The site on the regulatory protein RecX from Xanthomonas oryzae pv. oryzae posed a problem of mixed chemistry: aliphatic side chains and a tryptophan lay among arginines, glutamines and acidic residues. A binder had to cover the nonpolar surface while accommodating its polar neighbours. Every structure and binding outcome here was computed, and none was measured.

Target sequence: MNEQEPAPKRGRRFKEQTPVQRALGLLVRREHSRKELNRKLLARGIEPDAAQAAVDRLTGEGWQDDARFAAAVVRNRAGSGYGPLHIRAELGTHGLDSEAISAAMATFQGDWTENARDLIHRRFGEQGPIDLPQRRKAADWLARRGFDGNSIRAATRFDLED

Starting 69-residue minibinder: EEEESLKEIVEDLVEDIIKKSKDPKELIERLLALVKRMKDKGKSPEEKEIIEELEETLENYLKKLKEKQ

Backbone model:
């Protein structure tokens, strides 16, 4: 005679979320790299082995994907006016190797020089910077945003000493 | 002991989103997009069927939220 009825577990009210549930909630809000997801779980006080297991499970099931994360970064940063040198450096901080970074950069479907020109037109108008000091300032600004020398020269008519 | 199933994880997350989020429709739409991307990741036919069931469940939640506007 089995009877039973243990009270069913409910997972909603005051039950503490498992590491997998916490990590999935982060992924729903945006893509995360494995490194970033693990760091956020550790910051919540989750034990290192449990955080690793949760990230490994979510990666294995396809919820988390470094390649998908990296492509999202490329798209978002290019749309925010950053150049390829900045984006490569940012992806490197997530532990992606050079092959993975190059694959993500290849997902960009535009022209870095046109992006640089658009930024300059927004700041200086269609004529662009009109004299040598303004062109140097514009070139320095694009360099800080991570555009390469060819894009900077094309967008500003100024040649930084690379 | 036993590992939470995909369905349990997703349903618990949806409940949390509905209770706590200011815009649950947006977050459930993002969750649905994630579930759709999982289908093509080397899943067995059995796993694909579970994922399709999750898609339908999430679409029903979105339908209910849309009707309450």
């Amino acid at each position: 005679m089995n009877e039973q009825e243990p009270a069913p577990k409910r997972g909603r009210r005051f039950k503490e979320q498992t590491p997998v549930q916490r990590a999935l909630g982060l992924l729903v809000r945006r893509e995360h790299s494995r490194k970033e997801l693990n760091r956020k779980l550790l910051a919540r006080g989750i034990e290192p082995d449990a955080a690793q297991a949760a990230v490994d499970r979510l990666t294995g099931e396809g919820w988390q994907d470094d390649a998908r994360f990296a492509a999202a970064v490329v798209r978002n940063r290019a749309g925010s006016g950053y150049g390829p040198l900045h984006i490569r450096a940012e992806l490197g901080t997530h532990g992606l190797d050079s092959e993975a970074i190059s694959a993500a950069m290849a997902t960009f479907q535009g022209d870095w020089t046109e992006n640089a020109r658009d930024l300059i037109h927004r700041r200086f108008g269609e004529q662009g910077p009109i004299d040598l000091p303004q062109r140097r300032k514009a070139a320095d600004w694009l360099a800080r945003r991570g555009f390469d020398g060819n894009s900077i020269r094309a967008a500003t008519r100024f040649d930084l000493e690379d | 002991e036993e590992e939470e199933s995909l369905k349990e994880i997703v349903e618990d997350l949806v409940e949390d989103i509905i209770k706590k989020s200011k815009d649950p429709k947006e977050l459930i739409e993002r969750l649905l997009a994630l579930v759709k991307r999982m289908k093509d990741k080397g899943k067995s036919p059995e796993e694909k069927e579970i994922i399709e069931e999750l898609e339908e469940t999430l679409e029903n939640y979105l339908k209910k939220l849309k009707e309450k506007q």

In the starting model, the binder's first helix lay against target Val20, Gln21, Leu24 and Trp63, and its second against target Leu27, Val28 and Trp63. This design was the first lead, and each variant was built on and compared with the current lead.

With Glu15Ala, the binder was predicted to bind about as well. Glu15, on its first helix, had formed a salt bridge with target Arg12, whereas alanine made no steady contact. That ion pair seemed dispensable, and the lead was unchanged.

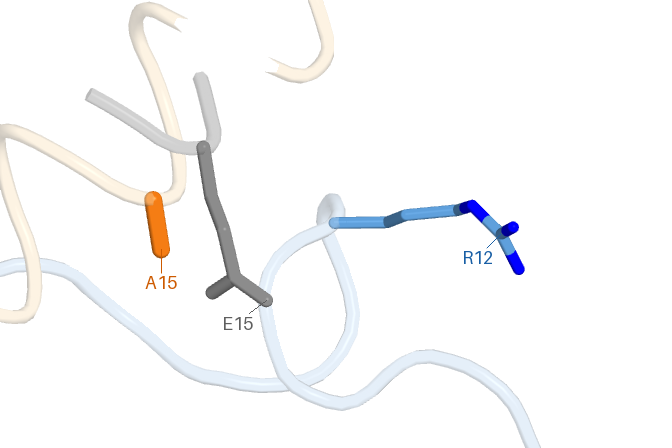
Glu15Ala near target Arg12, with the old side chain gray, the new one orange and target residues blue. Only one of the repeated predictions is pictured each time, with dashes for its possible hydrogen bonds; the text follows the consensus of the predictions, so the two can differ.

Leu6Ser + Leu34Glu + Lys43Leu was predicted to reduce affinity, and no reliable complex emerged. Both original leucines had touched target Trp63, and binder Lys43 had hydrogen-bonded to the backbone of target Glu61. Polar replacements would cover an indole poorly, and a leucine side chain cannot hydrogen-bond, but the three effects could not be separated.

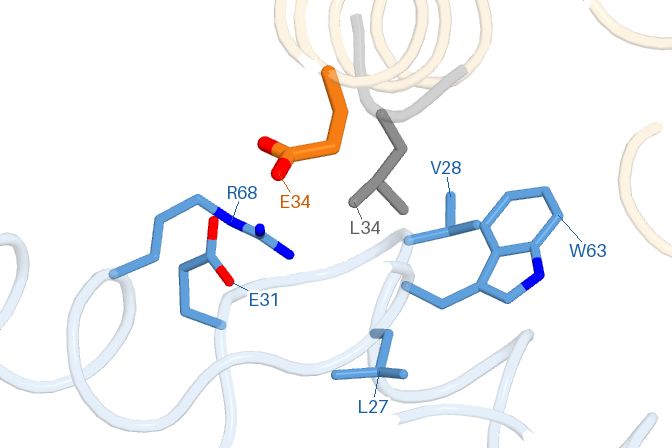
Leu34Glu laid onto the earlier pose, with target Leu27, Val28, Glu31, Trp63 and Arg68.

Against the current lead, Glu4Tyr + Glu15Arg + Leu34Thr was computed to be the weaker binder. Tyrosine gave up Glu4's hydrogen bonds to target Gln21 and Arg57, and the arginine found no steady partner. On the second helix, Leu34 had spanned target Leu27, Val28 and Trp63; the shorter threonine reached only Trp63.

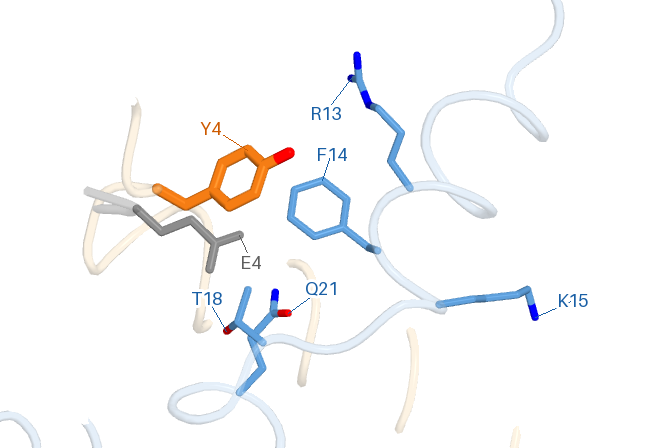
Glu4Tyr with target Arg13, Phe14, Lys15, Thr18 and Gln21.

Glu4His + Leu31Lys + Val35Ala bound far worse in the prediction, with no trustworthy pose. Binder Leu31 had rested on target Val28 and Trp63, and Val35 on Trp63. Putting a charge on that surface and trimming its cover could both have been costly, as could changing Glu4.

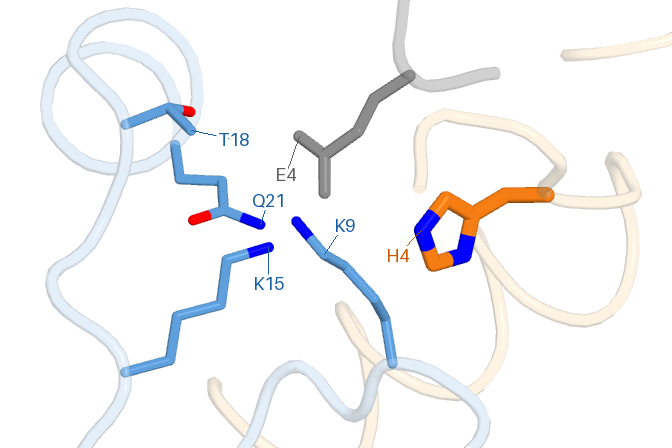
Glu4His laid onto the earlier pose, with target Lys9, Lys15, Thr18 and Gln21.

Asp16Tyr was predicted to help, and became the lead. Aspartate on the first helix had only grazed target Gln17, whereas tyrosine packed against it, plausibly because a broad ring can cover a glutamine side chain. Binder Lys19 also settled on target Phe14, although binder Leu31 lost touch with Trp63.

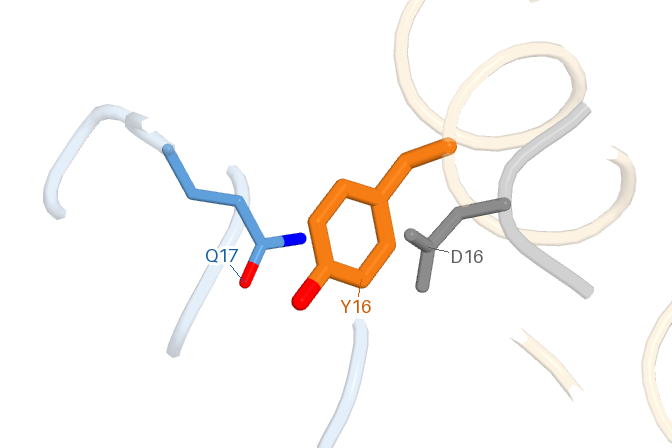
Asp16Tyr beside target Gln17.

With Arg30Gln + Leu34Phe + Arg37Asn, the binder was expected to hold far less tightly, and could not be placed with confidence. The edits removed binder Arg30's reach to the backbone of target Arg29 and binder Arg37's salt bridge to target Glu31. They also put a rigid ring where Leu34 had fitted; any of these might have contributed.

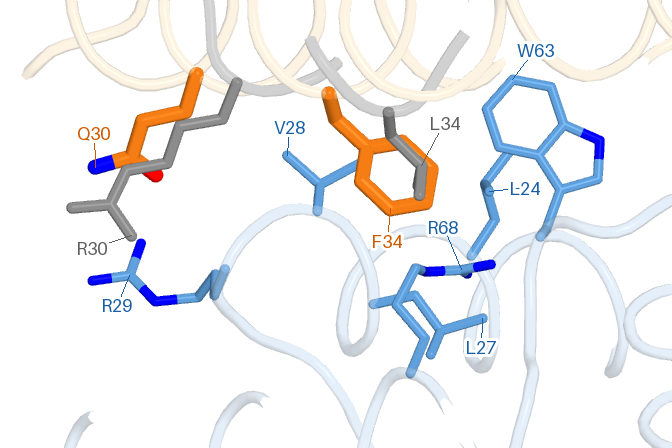
Leu34Phe and Arg30Gln with target Leu24, Leu27, Val28, Arg29, Trp63 and Arg68.

Lys19Tyr left predicted binding about the same and was not kept. Both side chains lay against target Phe14, so an aromatic ring apparently offered little beyond lysine's methylenes.

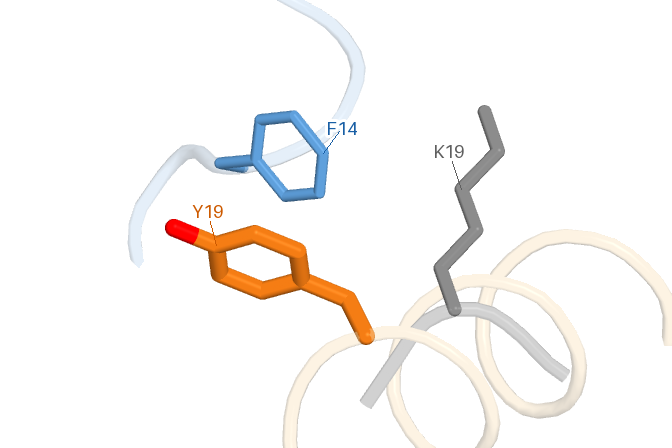
Lys19Tyr beside target Phe14.

Glu4Trp lowered the predicted affinity. This N-terminal loop position kept its backbone hydrogen bond to target Arg57, and the indole added packing on target Arg13, while binder Met38 lost target Gly62. The contacts gave no clear explanation, though an acid may suit these basic surroundings better.

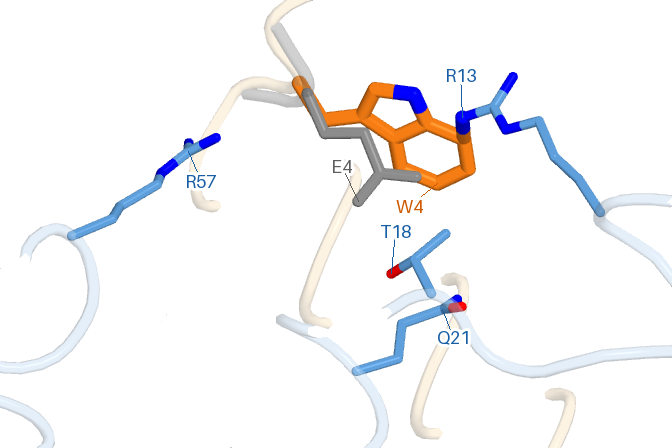
Glu4Trp with target Arg13, Thr18, Gln21 and Arg57.

Leu6Phe was also modelled as weaker than the current lead. Either residue packed on target Trp63 from the first helix, so the contacts did not explain the loss. Perhaps the rigid ring fitted less comfortably than an aliphatic chain.

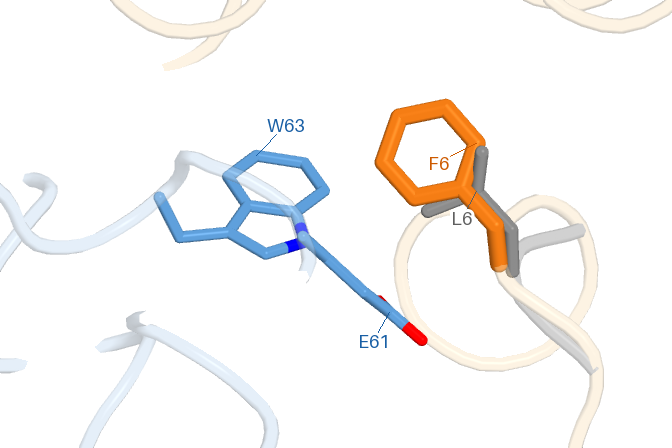
Leu6Phe with target Glu61 and Trp63.

Glu4Trp + Lys20Glu + Val35Thr was predicted to bind worse. Tryptophan again kept the backbone bond to target Arg57, binder position 20 lost its faint contact with target Phe14, and threonine only brushed target Trp63, where valine had packed. Since Glu4Trp was unfavorable alone, the other edits could not be judged.

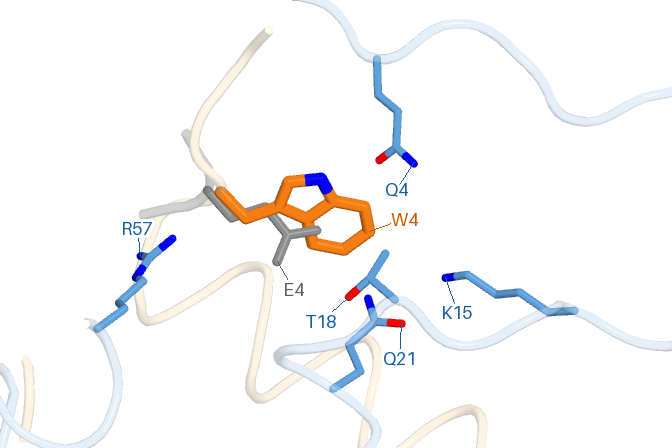
Glu4Trp with target Gln4, Lys15, Thr18, Gln21 and Arg57.

Glu3Ser + Leu6Met + Arg37Leu helped in the prediction and became the lead. Serine surrendered a salt bridge to target Arg57, while methionine touched target Glu61 as well as Trp63. Leu37 lost the salt bridge to target Glu31 but kept packing on target Arg68, now without a like charge beside it. Binder Leu31 also regained Trp63. Better packing and relief of repulsion were both plausible causes, but no edit was isolated.

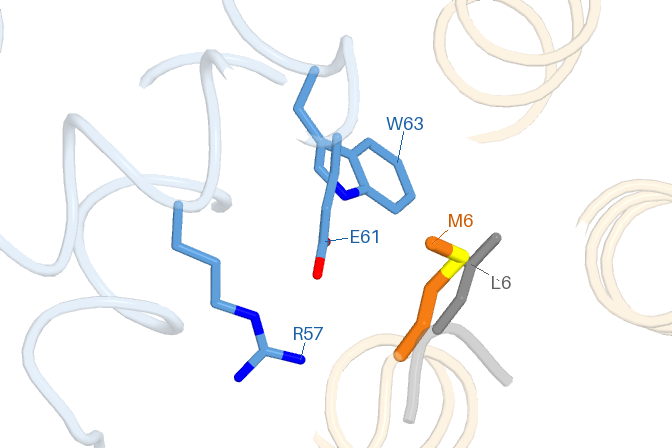
Leu6Met with target Arg57, Glu61 and Trp63.

With Leu13Glu + Tyr16Asp + Arg30Tyr, modelled binding was far weaker and the pose uncertain. Binder Leu13 had covered target Leu24 and Gly25, a poor place for a carboxylate. The variant also undid the favorable Tyr16 and replaced binder Arg30, so the loss had several possible sources.

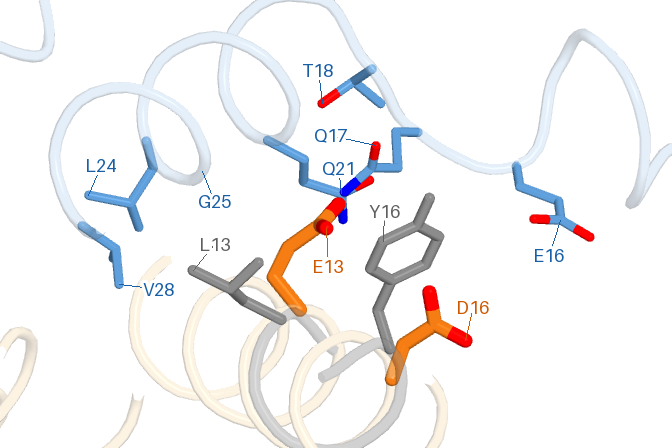
Leu13Glu and Tyr16Asp laid onto the earlier pose, with target Gln17, Gln21, Leu24, Gly25 and Val28.

Arg30Gln alone was predicted to bind worse. Glutamine still touched target Val28 but lost the hydrogen bond to the backbone of target Arg29, and binder Leu31 slipped off Trp63. Arginine's length and guanidinium group probably let it pack and donate that bond at once.

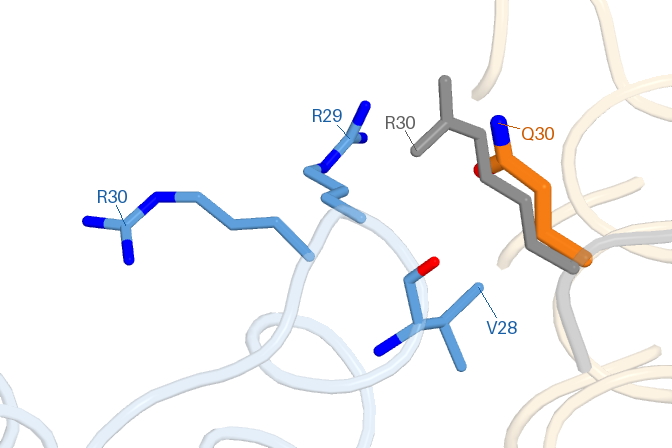
Arg30Gln with target Val28, Arg29 and Arg30.

Leu34Glu + Val35Leu + Leu37Tyr sharply reduced the computed affinity, and the pose shifted. Glu34 kept target Trp63 and formed a salt bridge with target Arg68, but lost target Leu27 and Val28 and sat near the like charge of target Glu31. Binder positions 35 and 37 kept their partners. The new ion pair seemed poor compensation for lost nonpolar packing.

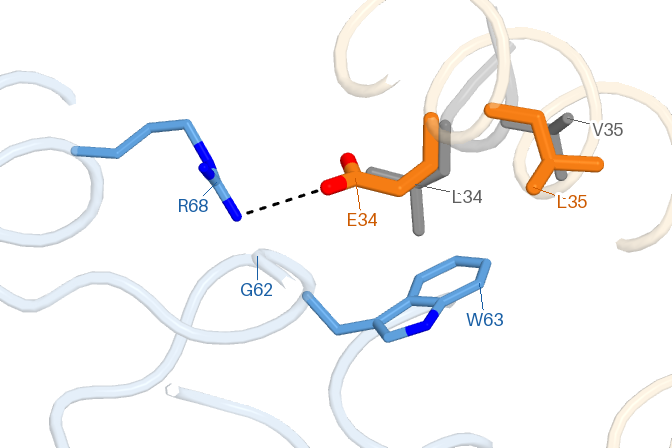
Leu34Glu and Val35Leu, with the old binder laid onto the new pose, near target Gly62, Trp63 and Arg68.

Leu27Thr + Arg30Leu + Leu34Met was predicted to be much weaker than the current lead, and gave no dependable pose. All three original residues had converged on target Val28 from the second helix. Threonine offered less nonpolar surface, leucine could not supply arginine's hydrogen bond, and methionine changed the shape, though their shares were unknown.

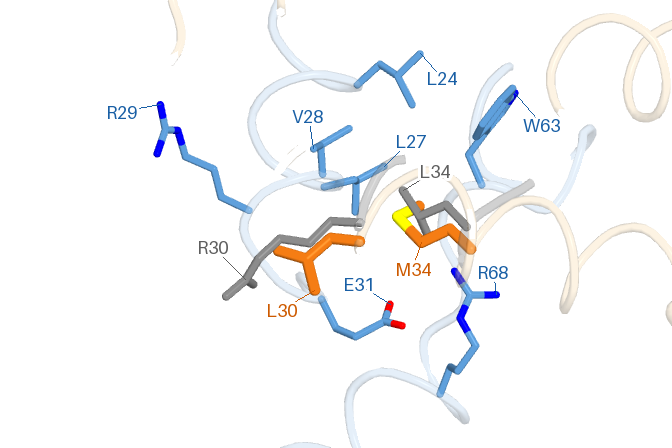
Leu34Met and Arg30Leu laid onto the earlier pose, with target Leu27, Val28, Arg29, Glu31 and Trp63.

Leu34Val bound worse in the model. Like threonine earlier, valine reached target Trp63 but neither Leu27 nor Val28. Binder Met6, Tyr16 and Arg30 also lost contacts, despite gains at Ile9 and Leu54. Hydrophobicity alone was apparently insufficient, and leucine's reach seemed to matter.

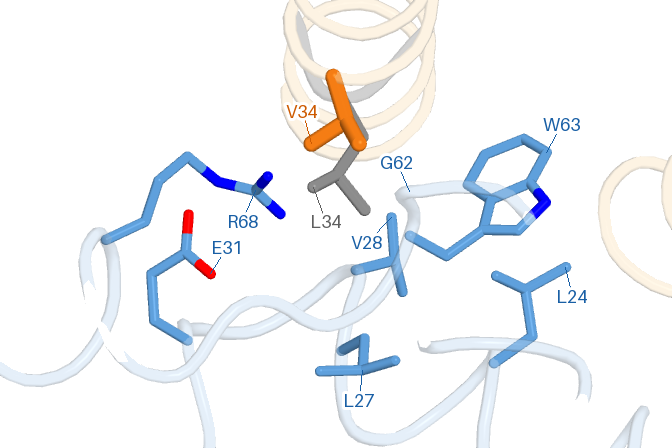
Leu34Val with target Leu24, Leu27, Val28, Gly62 and Trp63.

Tyr16Trp made little predicted difference, so tyrosine stayed. Both rings packed on target Gln17, suggesting that tyrosine already covered the useful surface.

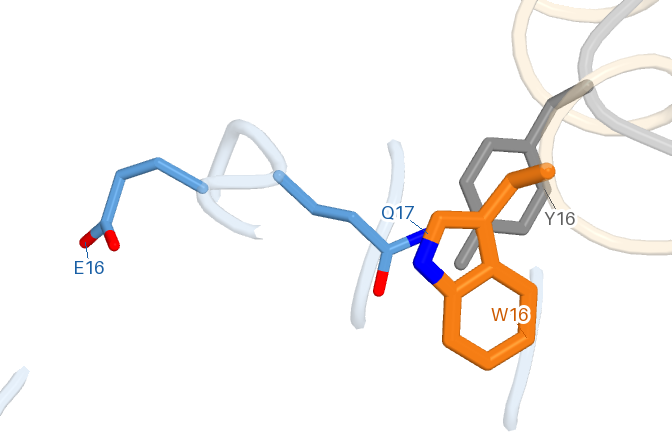
Tyr16Trp with target Glu16 and Gln17.

With Ile9Leu + Lys19Arg + Met38Leu, the binder was predicted to bind more tightly, and this became the lead. Ile9 had touched only target Val20, whereas leucine, branching farther from the backbone, also reached Gln21 and Leu24. Arg19 packed on target Phe14, which lysine no longer held steadily, and Leu38 kept methionine's contacts with target Gly62 and Trp63. Broader packing probably helped, but the credit belonged to the set.

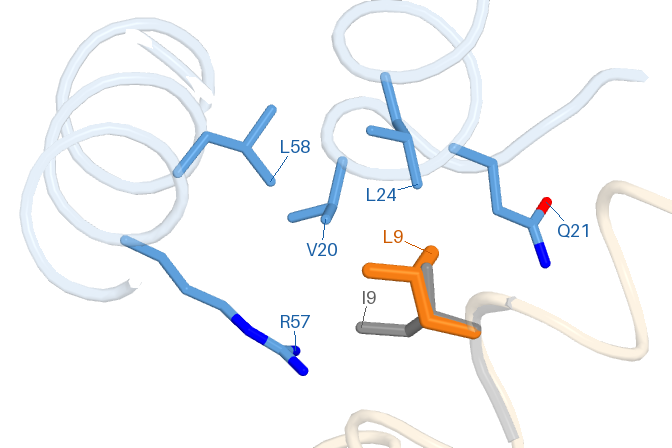
Ile9Leu with target Val20, Gln21, Leu24, Arg57 and Leu58.

Met6Arg + Leu13Gln + Leu38Pro gave far poorer predicted binding and no convincing complex. It put charged or polar groups where the binder had covered target Trp63 and Leu24, and a proline where it could disrupt the second helix.

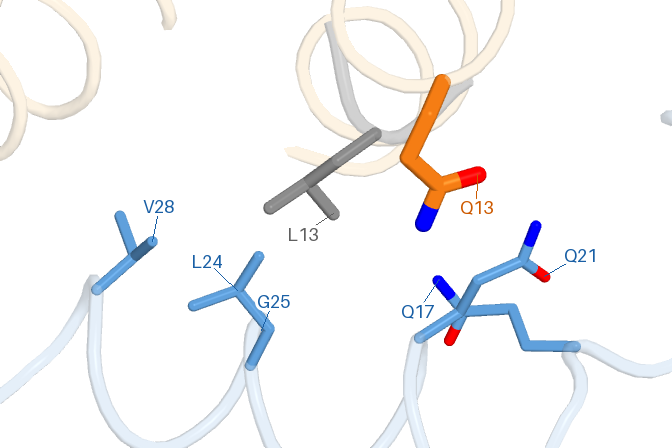
Leu13Gln laid onto the earlier pose, with target Gln17, Gln21, Leu24, Gly25 and Val28.

The best design overall carried Glu3Ser + Leu6Met + Ile9Leu + Asp16Tyr + Lys19Arg + Arg37Leu + Met38Leu. It was predicted to bind far better than the start, with a confidently modelled interface.

Final sequence: EESESMKELVEDLVEYIIRKSKDPKELIERLLALVKLLKDKGKSPEEKEIIEELEETLENYLKKLKEKQ

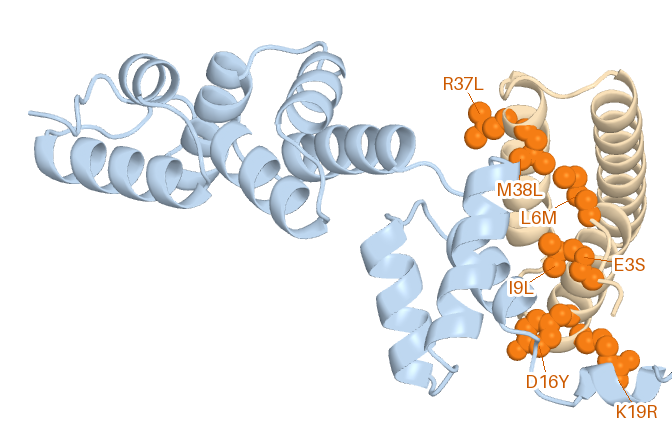
The final complex, with the target pale blue, the binder pale orange and side chains that differ from the start as orange spheres.

The predictions favored aliphatic cover over the target's nonpolar patch. Binder Met6, Val10, Leu31, Leu34, Val35 and Leu38 surrounded target Trp63, binder Leu9 and Leu13 covered target Leu24, and binder Leu27 lay on target Val28. Leucine was preferred to valine at position 34, where it linked target Leu27, Val28 and Trp63.

Around that patch, they favored an aromatic ring at binder position 16 against target Gln17, arginine at 30 for the backbone of target Arg29, and glutamate over tryptophan at 4. Leu37 beside target Arg68 and Arg19 on target Phe14 were favored only within combined edits, and the starting salt bridges at binder positions 3, 15 and 37 appeared expendable. The predictions argued against phenylalanine at position 6, shortening 30 or 34, and combinations that brought charged or polar side chains onto the nonpolar patch.